The starting design is an 86-residue helical minibinder that lays its first two helices, with support from its fourth, against a mostly helical patch of Golgi to ER traffic protein 4 from Saprolegniaceae.

Target sequence: MVRQIKSARGAASVAEKLEERLKQGDFYGALQMYKTLYSRYAAAGDHMRAIDLAHTAAVQLAKHDQFTAAREMGCLMIDLYMAQKFAVDATNKARVQAISEAFSATATKDHSEFLKQAVKWSKAHGSRQRGDAELQLWLARVYTVATDYTNANNHFLHAEQPREMSQMLMAHAATGYASEADLFVARAVLQLICLENLRDANVVLTEFLAARPLDTPLINCVKFILRTLERDALPLFQLLQERYAYALSRDPSFRNFMSIIAQKYYGVQPPQSALSSLMNMFGGGM

Starting binder sequence: DPDERLLEAFIELFEEPAFARSLGDDFTPEQRAAFRREYRRLLRGIRRYLRRARRRGVSAAEFARLFQRALDRIAERVRRRSAEEE

Computed backbone of the complex, before any changes:
Amino acid sequence: MVRQIKSARGAASVAEKLEERLKQGDFYGALQMYKTLYSRYAAAGDHMRAIDLAHTAAVQLAKHDQFTAAREMGCLMIDLYMAQKFAVDATNKARVQAISEAFSATATKDHSEFLKQAVKWSKAHGSRQRGDAELQLWLARVYTVATDYTNANNHFLHAEQPREMSQMLMAHAATGYASEADLFVARAVLQLICLENLRDANVVLTEFLAARPLDTPLINCVKFILRTLERDALPLFQLLQERYAYALSRDPSFRNFMSIIAQKYYGVQPPQSALSSLMNMFGGGM
Amino acid sequence: DPDERLLEAFIELFEEPAFARSLGDDFTPEQRAAFRREYRRLLRGIRRYLRRARRRGVSAAEFARLFQRALDRIAERVRRRSAEEE
Repeated sequence: MVRQIKSARGAASVAEKLEERLKQGDFYGALQMYKTLYSRYAAAGDHMRAIDLAHTAAVQLAKHDQFTAAREMGCLMIDLYMAQKFAVDATNKARVQAISEAFSATATKDHSEFLKQAVKWSKAHGSRQRGDAELQLWLARVYTVATDYTNANNHFLHAEQPREMSQMLMAHAATGYASEADLFVARAVLQLICLENLRDANVVLTEFLAARPLDTPLINCVKFILRTLERDALPLFQLLQERYAYALSRDPSFRNFMSIIAQKYYGVQPPQSALSSLMNMFGGGM
Repeated sequence: DPDERLLEAFIELFEEPAFARSLGDDFTPEQRAAFRREYRRLLRGIRRYLRRARRRGVSAAEFARLFQRALDRIAERVRRRSAEEE
């Protein structure tokens, strides 16, 4: 039976043909050729050749400003990482990094879609349930460049870079009303506390306030929560929640964060049913 | 002594100027000023009050509840005074 997989010498000839197509601007032809070769290597079980091809294709297409095509080839590489349970190690991440660095600053949609797939892979096969911190950081940076601060925040929460997160939060707060600046940093800090990352929560708050001083009831509440959670101090936490109830009411999500914090740090169980959770916030039955 | 450490954390919080400035957020500026004056009076004796509570075996949780009641009484006096002046 004649195999359709090319020899090592045929691979060099194929590489020359692909390079010529790229020089000629035949990017659709190059992409179809890359996909055909990828499919042949993957079907033959030659996973490393399929990975190397997809990686090379993604980088080359991105260098020629073909960012949608680059994302398609990069995502085929990640699909194989997922299917073959590739470890989230330095070697495999280096291929992701090389693809990511080839995207231009303006190609944020395709770039972020690629990195989202990489983060998904790192959740499935990495050591951290919330994904690899470095991949989360690269994705957060893409969203920051795109001025998509909501998504940037979502990924900075897991990136273990609180000084850089603080800089993003300052940029985000600058797009809103000055009177609401405290809401941006308080939300992020409370989210980090819910994730049990008190170290990053303290750094984010400290760095933000050093650059942009704020003296509001909400900011003071968050400062005191952080000091309280370093201790076995449920009565103090409850006092803060009561005395700052007005400040905490400025964002409906803060009530949920306070409930999660009480559960995680002090073992106070929230109500069971989704329908009754809001009702229990008002003191429950007799 | 864990209970003593918790009580000291309460006193450190209560003595913070930022905590005092944050109280009475739902008041008019006049009411807030009156509230803060009453609060400062409460603070002048707080460490003596704490020592007395500890000798009686008052827990940190009980102390926090007593302090909250004192704040509520101050708030009620401030509201009542404003209503009487109308």

All structures and binding outcomes described here are predictions from a computer model, not measurements.

The middle of the interface is hydrophobic. The binder's Phe10, Leu13, Phe14 and Phe19 cover a surface formed by the target's Phe224, Pro235, Leu236, Leu239, Leu240 and Tyr244. Around it, the binder's Glu16, Arg21 and Asp72 form salt bridges with the target's Arg227, Asp215 and Arg243, respectively. Each design below is made from the best one so far, called the parent, and compared with it.

The first design has alanine in place of Glu8 and aspartate in place of Ser22. Glu8 makes no steady contact with the target, while Ser22, in the second helix, rests against the target's Pro217 and Tyr244 and hydrogen-bonds to Asn220 and Tyr244. The model predicts improved binding, and this design becomes the parent. Ala8 stays clear of the target. Asp22 keeps the serine's contacts and fits more closely against Asn220, and its carboxylate may be a better hydrogen-bond acceptor here. Elsewhere, the binder's Asp25 loses touch with the target's Tyr246, and Asp72 no longer sits near the like-charged Glu242. Position 22 is the likelier source of the gain, although neither substitution is tested alone.

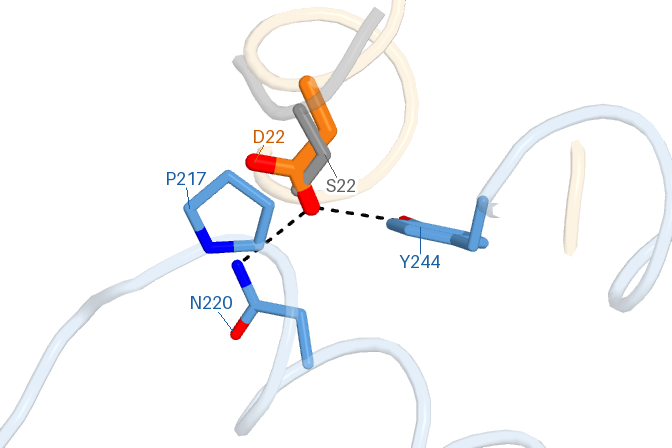
Aspartate in place of Ser22 beside the target's Pro217, Asn220 and Tyr244, with the old side chain in gray, the new one in orange and target residues in blue. Each close-up shows one of several predicted models, with close polar atoms joined by dashes; only those that persist from model to model count as bonds in the text.

The second design has methionine in place of Leu13, a first-helix residue nestled among the target's Phe224, Leu236 and Leu240. This variant is expected to associate less readily than the parent and is set aside. Methionine reaches the same residues, and the binder even picks up contacts elsewhere, so the contacts do not explain the loss. A flexible, unbranched chain may simply fill the space less snugly than leucine.

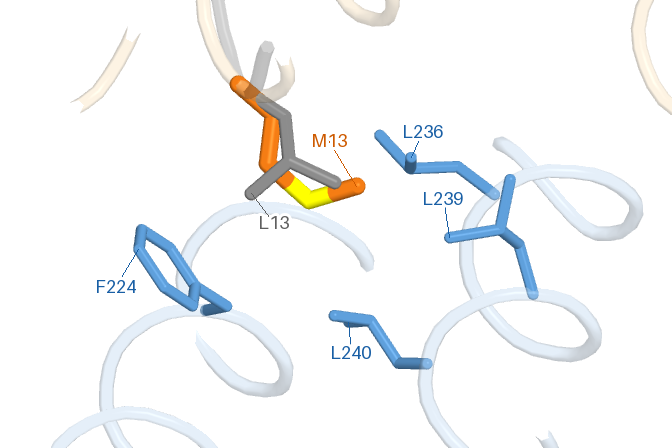
Methionine in place of Leu13, with the target's Phe224, Leu236, Leu239 and Leu240.

Another design puts histidine in place of Phe19, whose ring extends from the second helix to the target's Phe224, Leu239 and Tyr244. With the parent as the baseline, the substitution sharply lowers predicted affinity. The model cannot place the binder with confidence, leaving no new contacts to inspect. Histidine is smaller and more polar than phenylalanine, and burying its ring nitrogens among hydrophobic neighbors is probably costly.

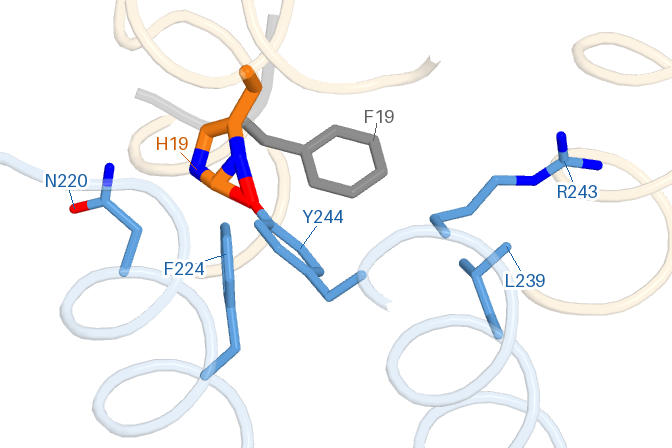
Histidine in place of Phe19, shown with target residues including Phe224, Leu239 and Tyr244.

The next design combines tyrosine in place of Leu13 with tyrosine in place of Asp22. The leucine belongs to the hydrophobic center, and the aspartate hydrogen-bonds to the target's Asn220 and Tyr244. The modelled interaction loses much of its strength against the parent, and no reliable bound arrangement emerges. Either large ring could crowd a site that held a smaller side chain, but this pair cannot show how the blame divides.

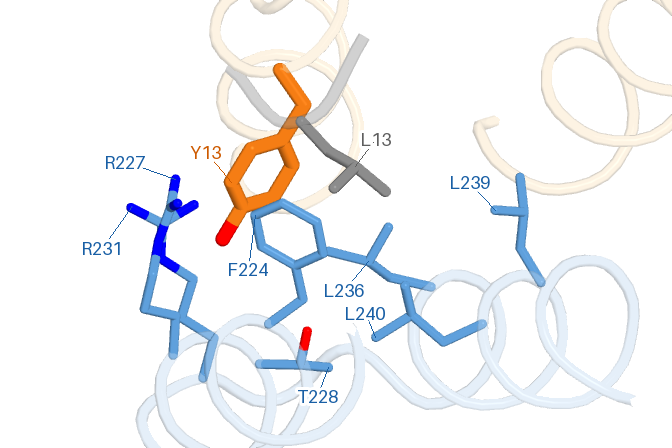
Tyrosine in place of Leu13, overlaid on the parent's pose near the target's Phe224, Leu236 and Leu240.

Four substitutions then arrive together: aspartate in place of Glu12, alanine in place of Glu16, leucine in place of Arg21 and tyrosine in place of Leu23. In the parent, Glu12, Glu16 and Arg21 form salt bridges with the target's Arg231, Arg227 and Asp215, respectively, and Leu23 lies against its Arg243. The model predicts severely impaired binding. Asp12 and Tyr23 keep their partners, but Ala16 retains only a contact with the target's Phe224, and Leu21 has no steady partner. The bridge from the binder's Asp72 to Arg243 also disappears. The loss of so much charge pairing is a plausible cause, though no single substitution can be held responsible.

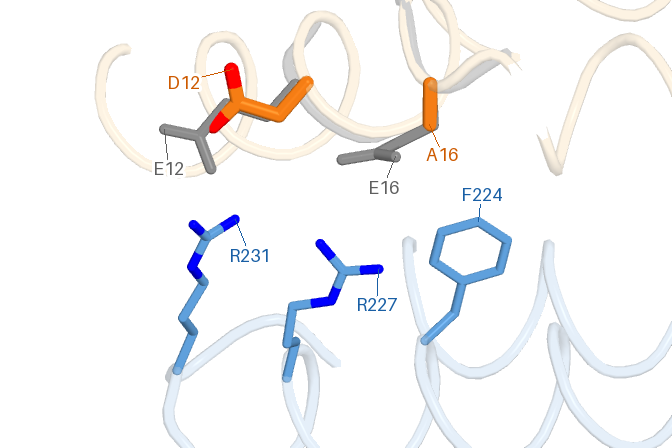
Alanine in place of Glu16 and aspartate in place of Glu12, with the target's Phe224, Arg227 and Arg231.

A further design has only phenylalanine in place of Arg21, the second-helix partner of the target's Asp215. It is expected to associate far less readily than the parent, and its position on the target is uncertain. Like leucine, phenylalanine has no charge to offer the aspartate, so both results suggest that this salt bridge matters.

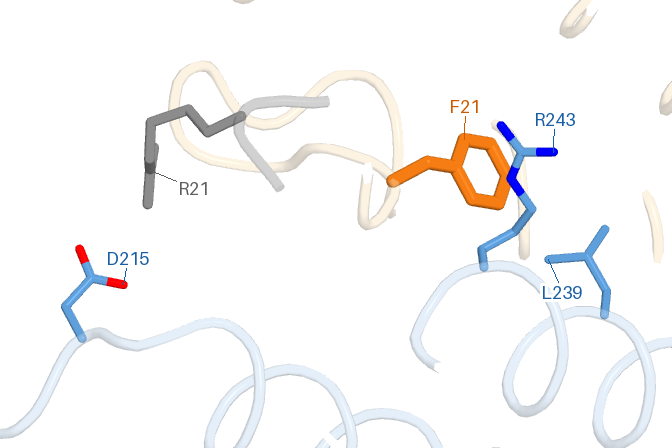
Phenylalanine in place of Arg21, overlaid on the parent's pose with the target's Asp215, Leu239 and Arg243.

The following design has tyrosine in place of Phe19 and phenylalanine in place of Asp22, altering both the ring that touches the target's Phe224, Leu239 and Tyr244 and the nearby hydrogen-bonding residue. Predicted affinity falls far below the parent's. Tyr19 still meets Phe224 and Tyr244 but no longer Leu239. Phe22 lies against the target's Pro217, Asn220 and Tyr244, yet cannot make the aspartate's hydrogen bonds. Their loss may account for the decline, as may the new hydroxyl in a hydrophobic setting.

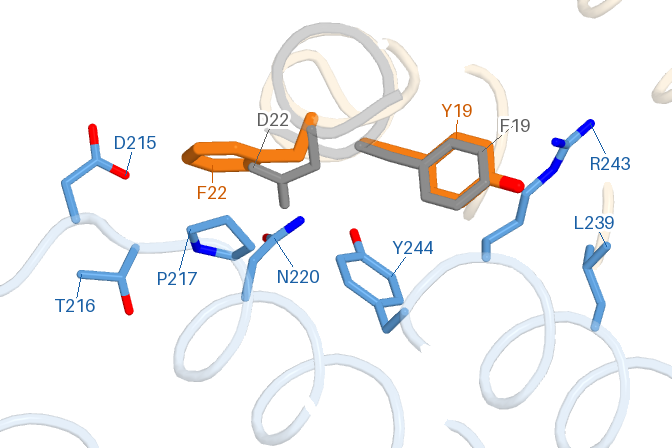
Phenylalanine in place of Asp22 and tyrosine in place of Phe19, with target residues including Pro217, Asn220, Leu239 and Tyr244.

Another combination puts methionine in place of Phe10, aspartate in place of Glu12, isoleucine in place of Leu13 and alanine in place of Asp22. Phe10 covers the target's Pro235, Leu236 and Leu239, while the others supply the bridge to Arg231, the central leucine packing and the hydrogen bonds to Asn220 and Tyr244. The computed interaction is much weaker than the parent's, with no dependable placement of the binder. Several substitutions look conservative, but reshaping the hydrophobic center while removing polar bonds may be too much at once. Their separate effects are unknown.

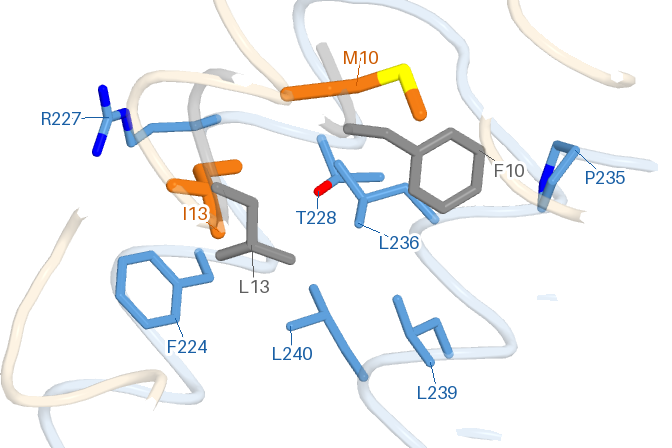
Isoleucine in place of Leu13 and methionine in place of Phe10, with target residues including Phe224, Pro235, Leu236, Leu239 and Leu240.

Tyrosine in place of Asp22 now appears alone, where the aspartate meets the target's Pro217, Asn220 and Tyr244. The model predicts greatly impaired binding and again settles on no trustworthy complex. This substitution is thus enough by itself to cause a large loss like that of the double-tyrosine design. Serine and aspartate both hydrogen-bond from close to the backbone, whereas tyrosine probably carries its hydroxyl too far out and adds too much bulk.

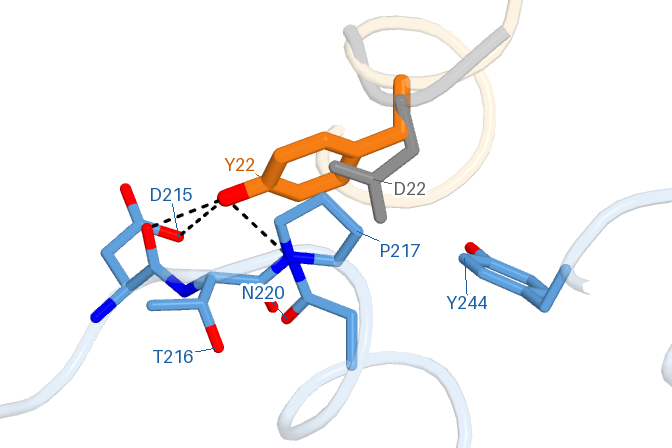
Tyrosine in place of Asp22, with target residues including Pro217, Asn220 and Tyr244.

The next design has asparagine in place of Glu12, the first-helix residue paired with the target's Arg231. It is expected to associate about as readily as the parent, which is retained. Asn12 gives up the salt bridge and only grazes the target's Arg227, and the binder's Ala61 loses contact with the target's Pro235. This bridge seems to contribute little, perhaps because water competes well for charges at the edge of an interface.

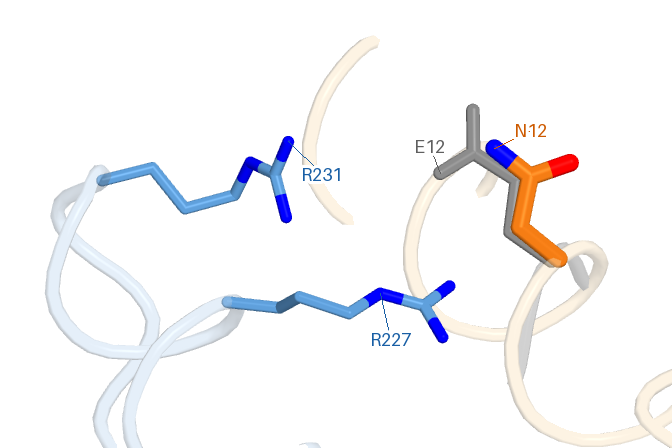
Asparagine in place of Glu12, with the target's Arg227 and Arg231.

Another design places tryptophan in place of Asp25, which sits in the loop after the second helix and just brushes the target's Pro217. Relative to the parent, the substitution lowers predicted affinity, and it is not kept. Trp25 finds no steady partner, and the binder's Phe19 slips away from the target's Leu239. The large ring apparently adds bulk without gaining any useful packing.

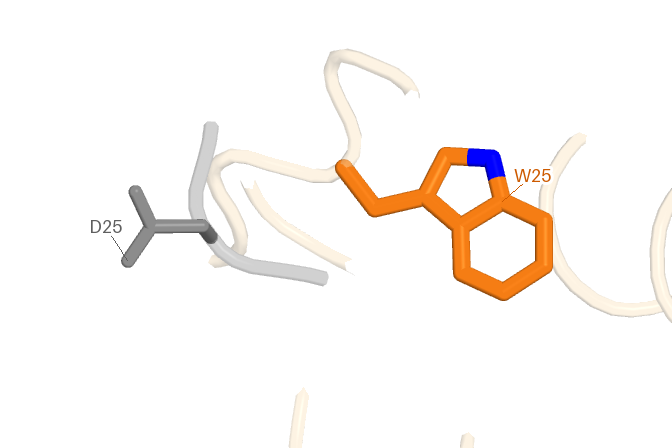
Tryptophan in place of Asp25, with the parent overlaid on the new pose and no target residue near enough to draw.

The same lightly engaged position then receives histidine in place of Asp25. The modelled interaction gains strength, making this design the new parent. His25 settles against the target's Tyr246. The binder also gains a backbone hydrogen bond between Asp22 and Tyr246, a hydrogen bond from Gln68 to the target's Glu242, and packing of Leu71 on its Arg243. A compact, polar ring seems able to meet the tyrosine where tryptophan does not, and may help seat the neighboring residues.

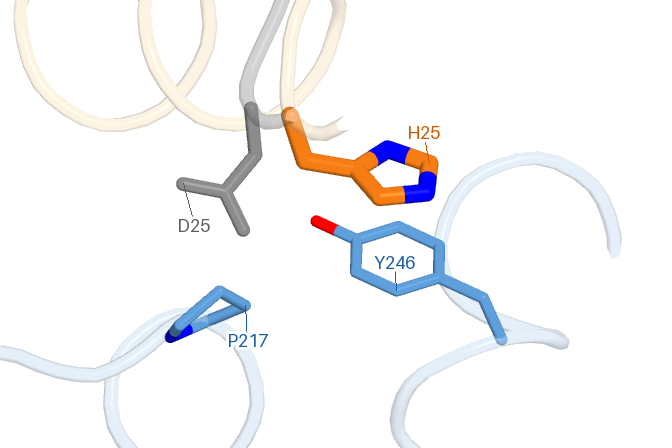
Histidine in place of Asp25, with the target's Pro217 and Tyr246.

Onto this parent come aspartate in place of Ala9, proline in place of Ser59, asparagine in place of Gln68 and glutamate in place of Ala83. Ala9 touches the target's Arg231. Gln68, in the fourth helix, lies against the target's Leu239 and Arg243 and hydrogen-bonds to Glu242 and Arg243. Ser59 and Ala83 have no steady target contacts. The model predicts improved binding, and all four substitutions pass into a new parent. Asp9 adds a salt bridge to Arg231, while the shorter Asn68 gives up the packing but still hydrogen-bonds to Glu242 and Arg243. The binder's Ala64 now meets Leu239, and Phe19 leaves it. Pro59 and Glu83 remain off the interface, though proline could stiffen its loop. The new bridge is an attractive explanation, but the credit belongs to the group.

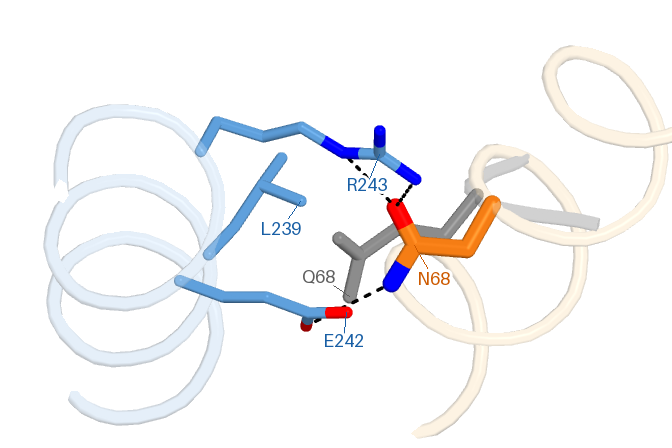
Asparagine in place of Gln68, with the target's Leu239, Glu242 and Arg243.

The following design has leucine in place of His25, the loop residue resting on the target's Tyr246. It is expected to associate far less readily than the parent and is dropped. Leu25 makes no steady contact, the backbone hydrogen bond between Asp22 and Tyr246 vanishes, and the binder's Phe14 loses the target's Leu239. New contacts from the binder's Phe19, Ala60 and Ala64 evidently do not compensate. Taken with the tryptophan result, this suggests that histidine's shape and polarity matter more here than hydrophobicity.

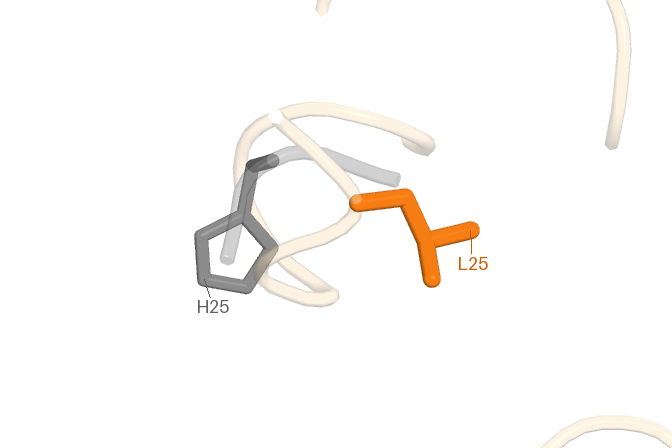
Leucine in place of His25, with the parent overlaid on the new pose and no target residue near enough to draw.

Another design has tyrosine in place of Phe14, a first-helix residue that touches the target's Leu239. With the parent as the baseline, predicted affinity drops steeply, so the phenylalanine stays. The binder shifts on the target, and Tyr14 has no steady contact. Although Asn68 gains packing on the target's Arg243, Leu71 loses it, and both Asp22 and His25 lose their hold on Tyr246. The added hydroxyl probably fits poorly in this nonpolar setting, with effects that spread across the interface.

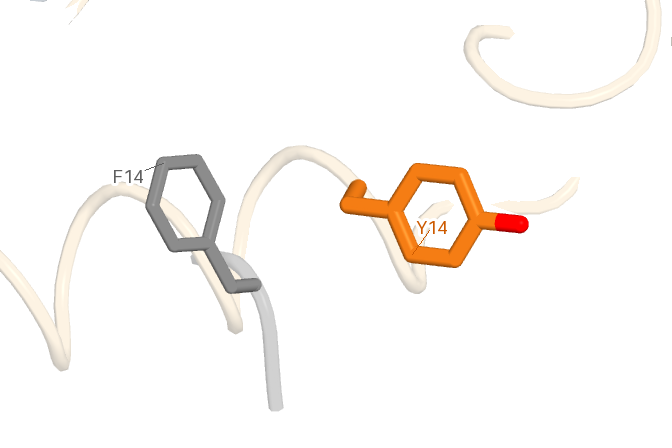
Tyrosine in place of Phe14, with the parent overlaid on the new pose and no target residue near enough to draw.

The best design overall therefore carries Ala8, Asp9, Asp22, His25, Pro59, Asn68 and Glu83. It is predicted to bind far better than the starting design, and its interface is modelled with confidence.

Final binder sequence: DPDERLLADFIELFEEPAFARDLGHDFTPEQRAAFRREYRRLLRGIRRYLRRARRRGVPAAEFARLFNRALDRIAERVRRRSEEEE

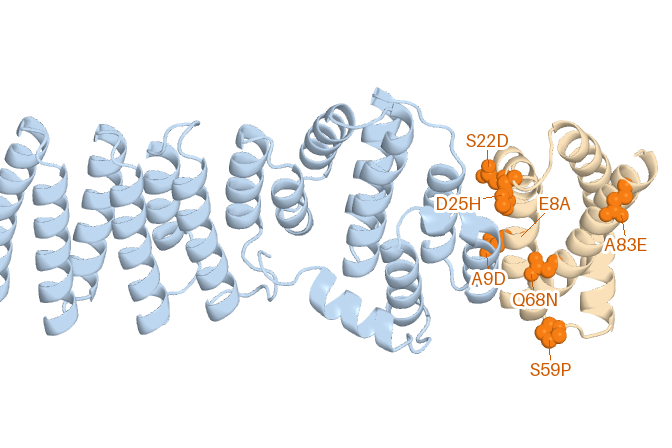
The whole final complex, with the target in pale blue, the binder in pale orange and the side chains that differ from the start as orange spheres.

For this target, the predictions favor a closely fitted hydrophobic center, with the binder's Phe10, Leu13, Phe14 and Phe19 covering the surface around the target's Phe224, Leu236, Leu239 and Leu240. Position 13 prefers leucine to methionine, and positions 14 and 19 prefer phenylalanine to the more polar rings tried, while position 10 is never varied alone. Beside this center, they favor a positive Arg21 facing the target's Asp215, a short hydrogen-bonding residue such as Asp22 facing Asn220 and Tyr244, and His25 against Tyr246. The best design also offers Asp9 and Glu16 to the target's Arg231 and Arg227, and Asn68 to Glu242 and Arg243, although their individual worth is untested. Position 12 can spare its charge, at least in the design tested before Asp9 is present. The substitutions to avoid are polar groups in the hydrophobic center, uncharged hydrophobic residues at 21, bulky rings at 22, and leucine or tryptophan at 25.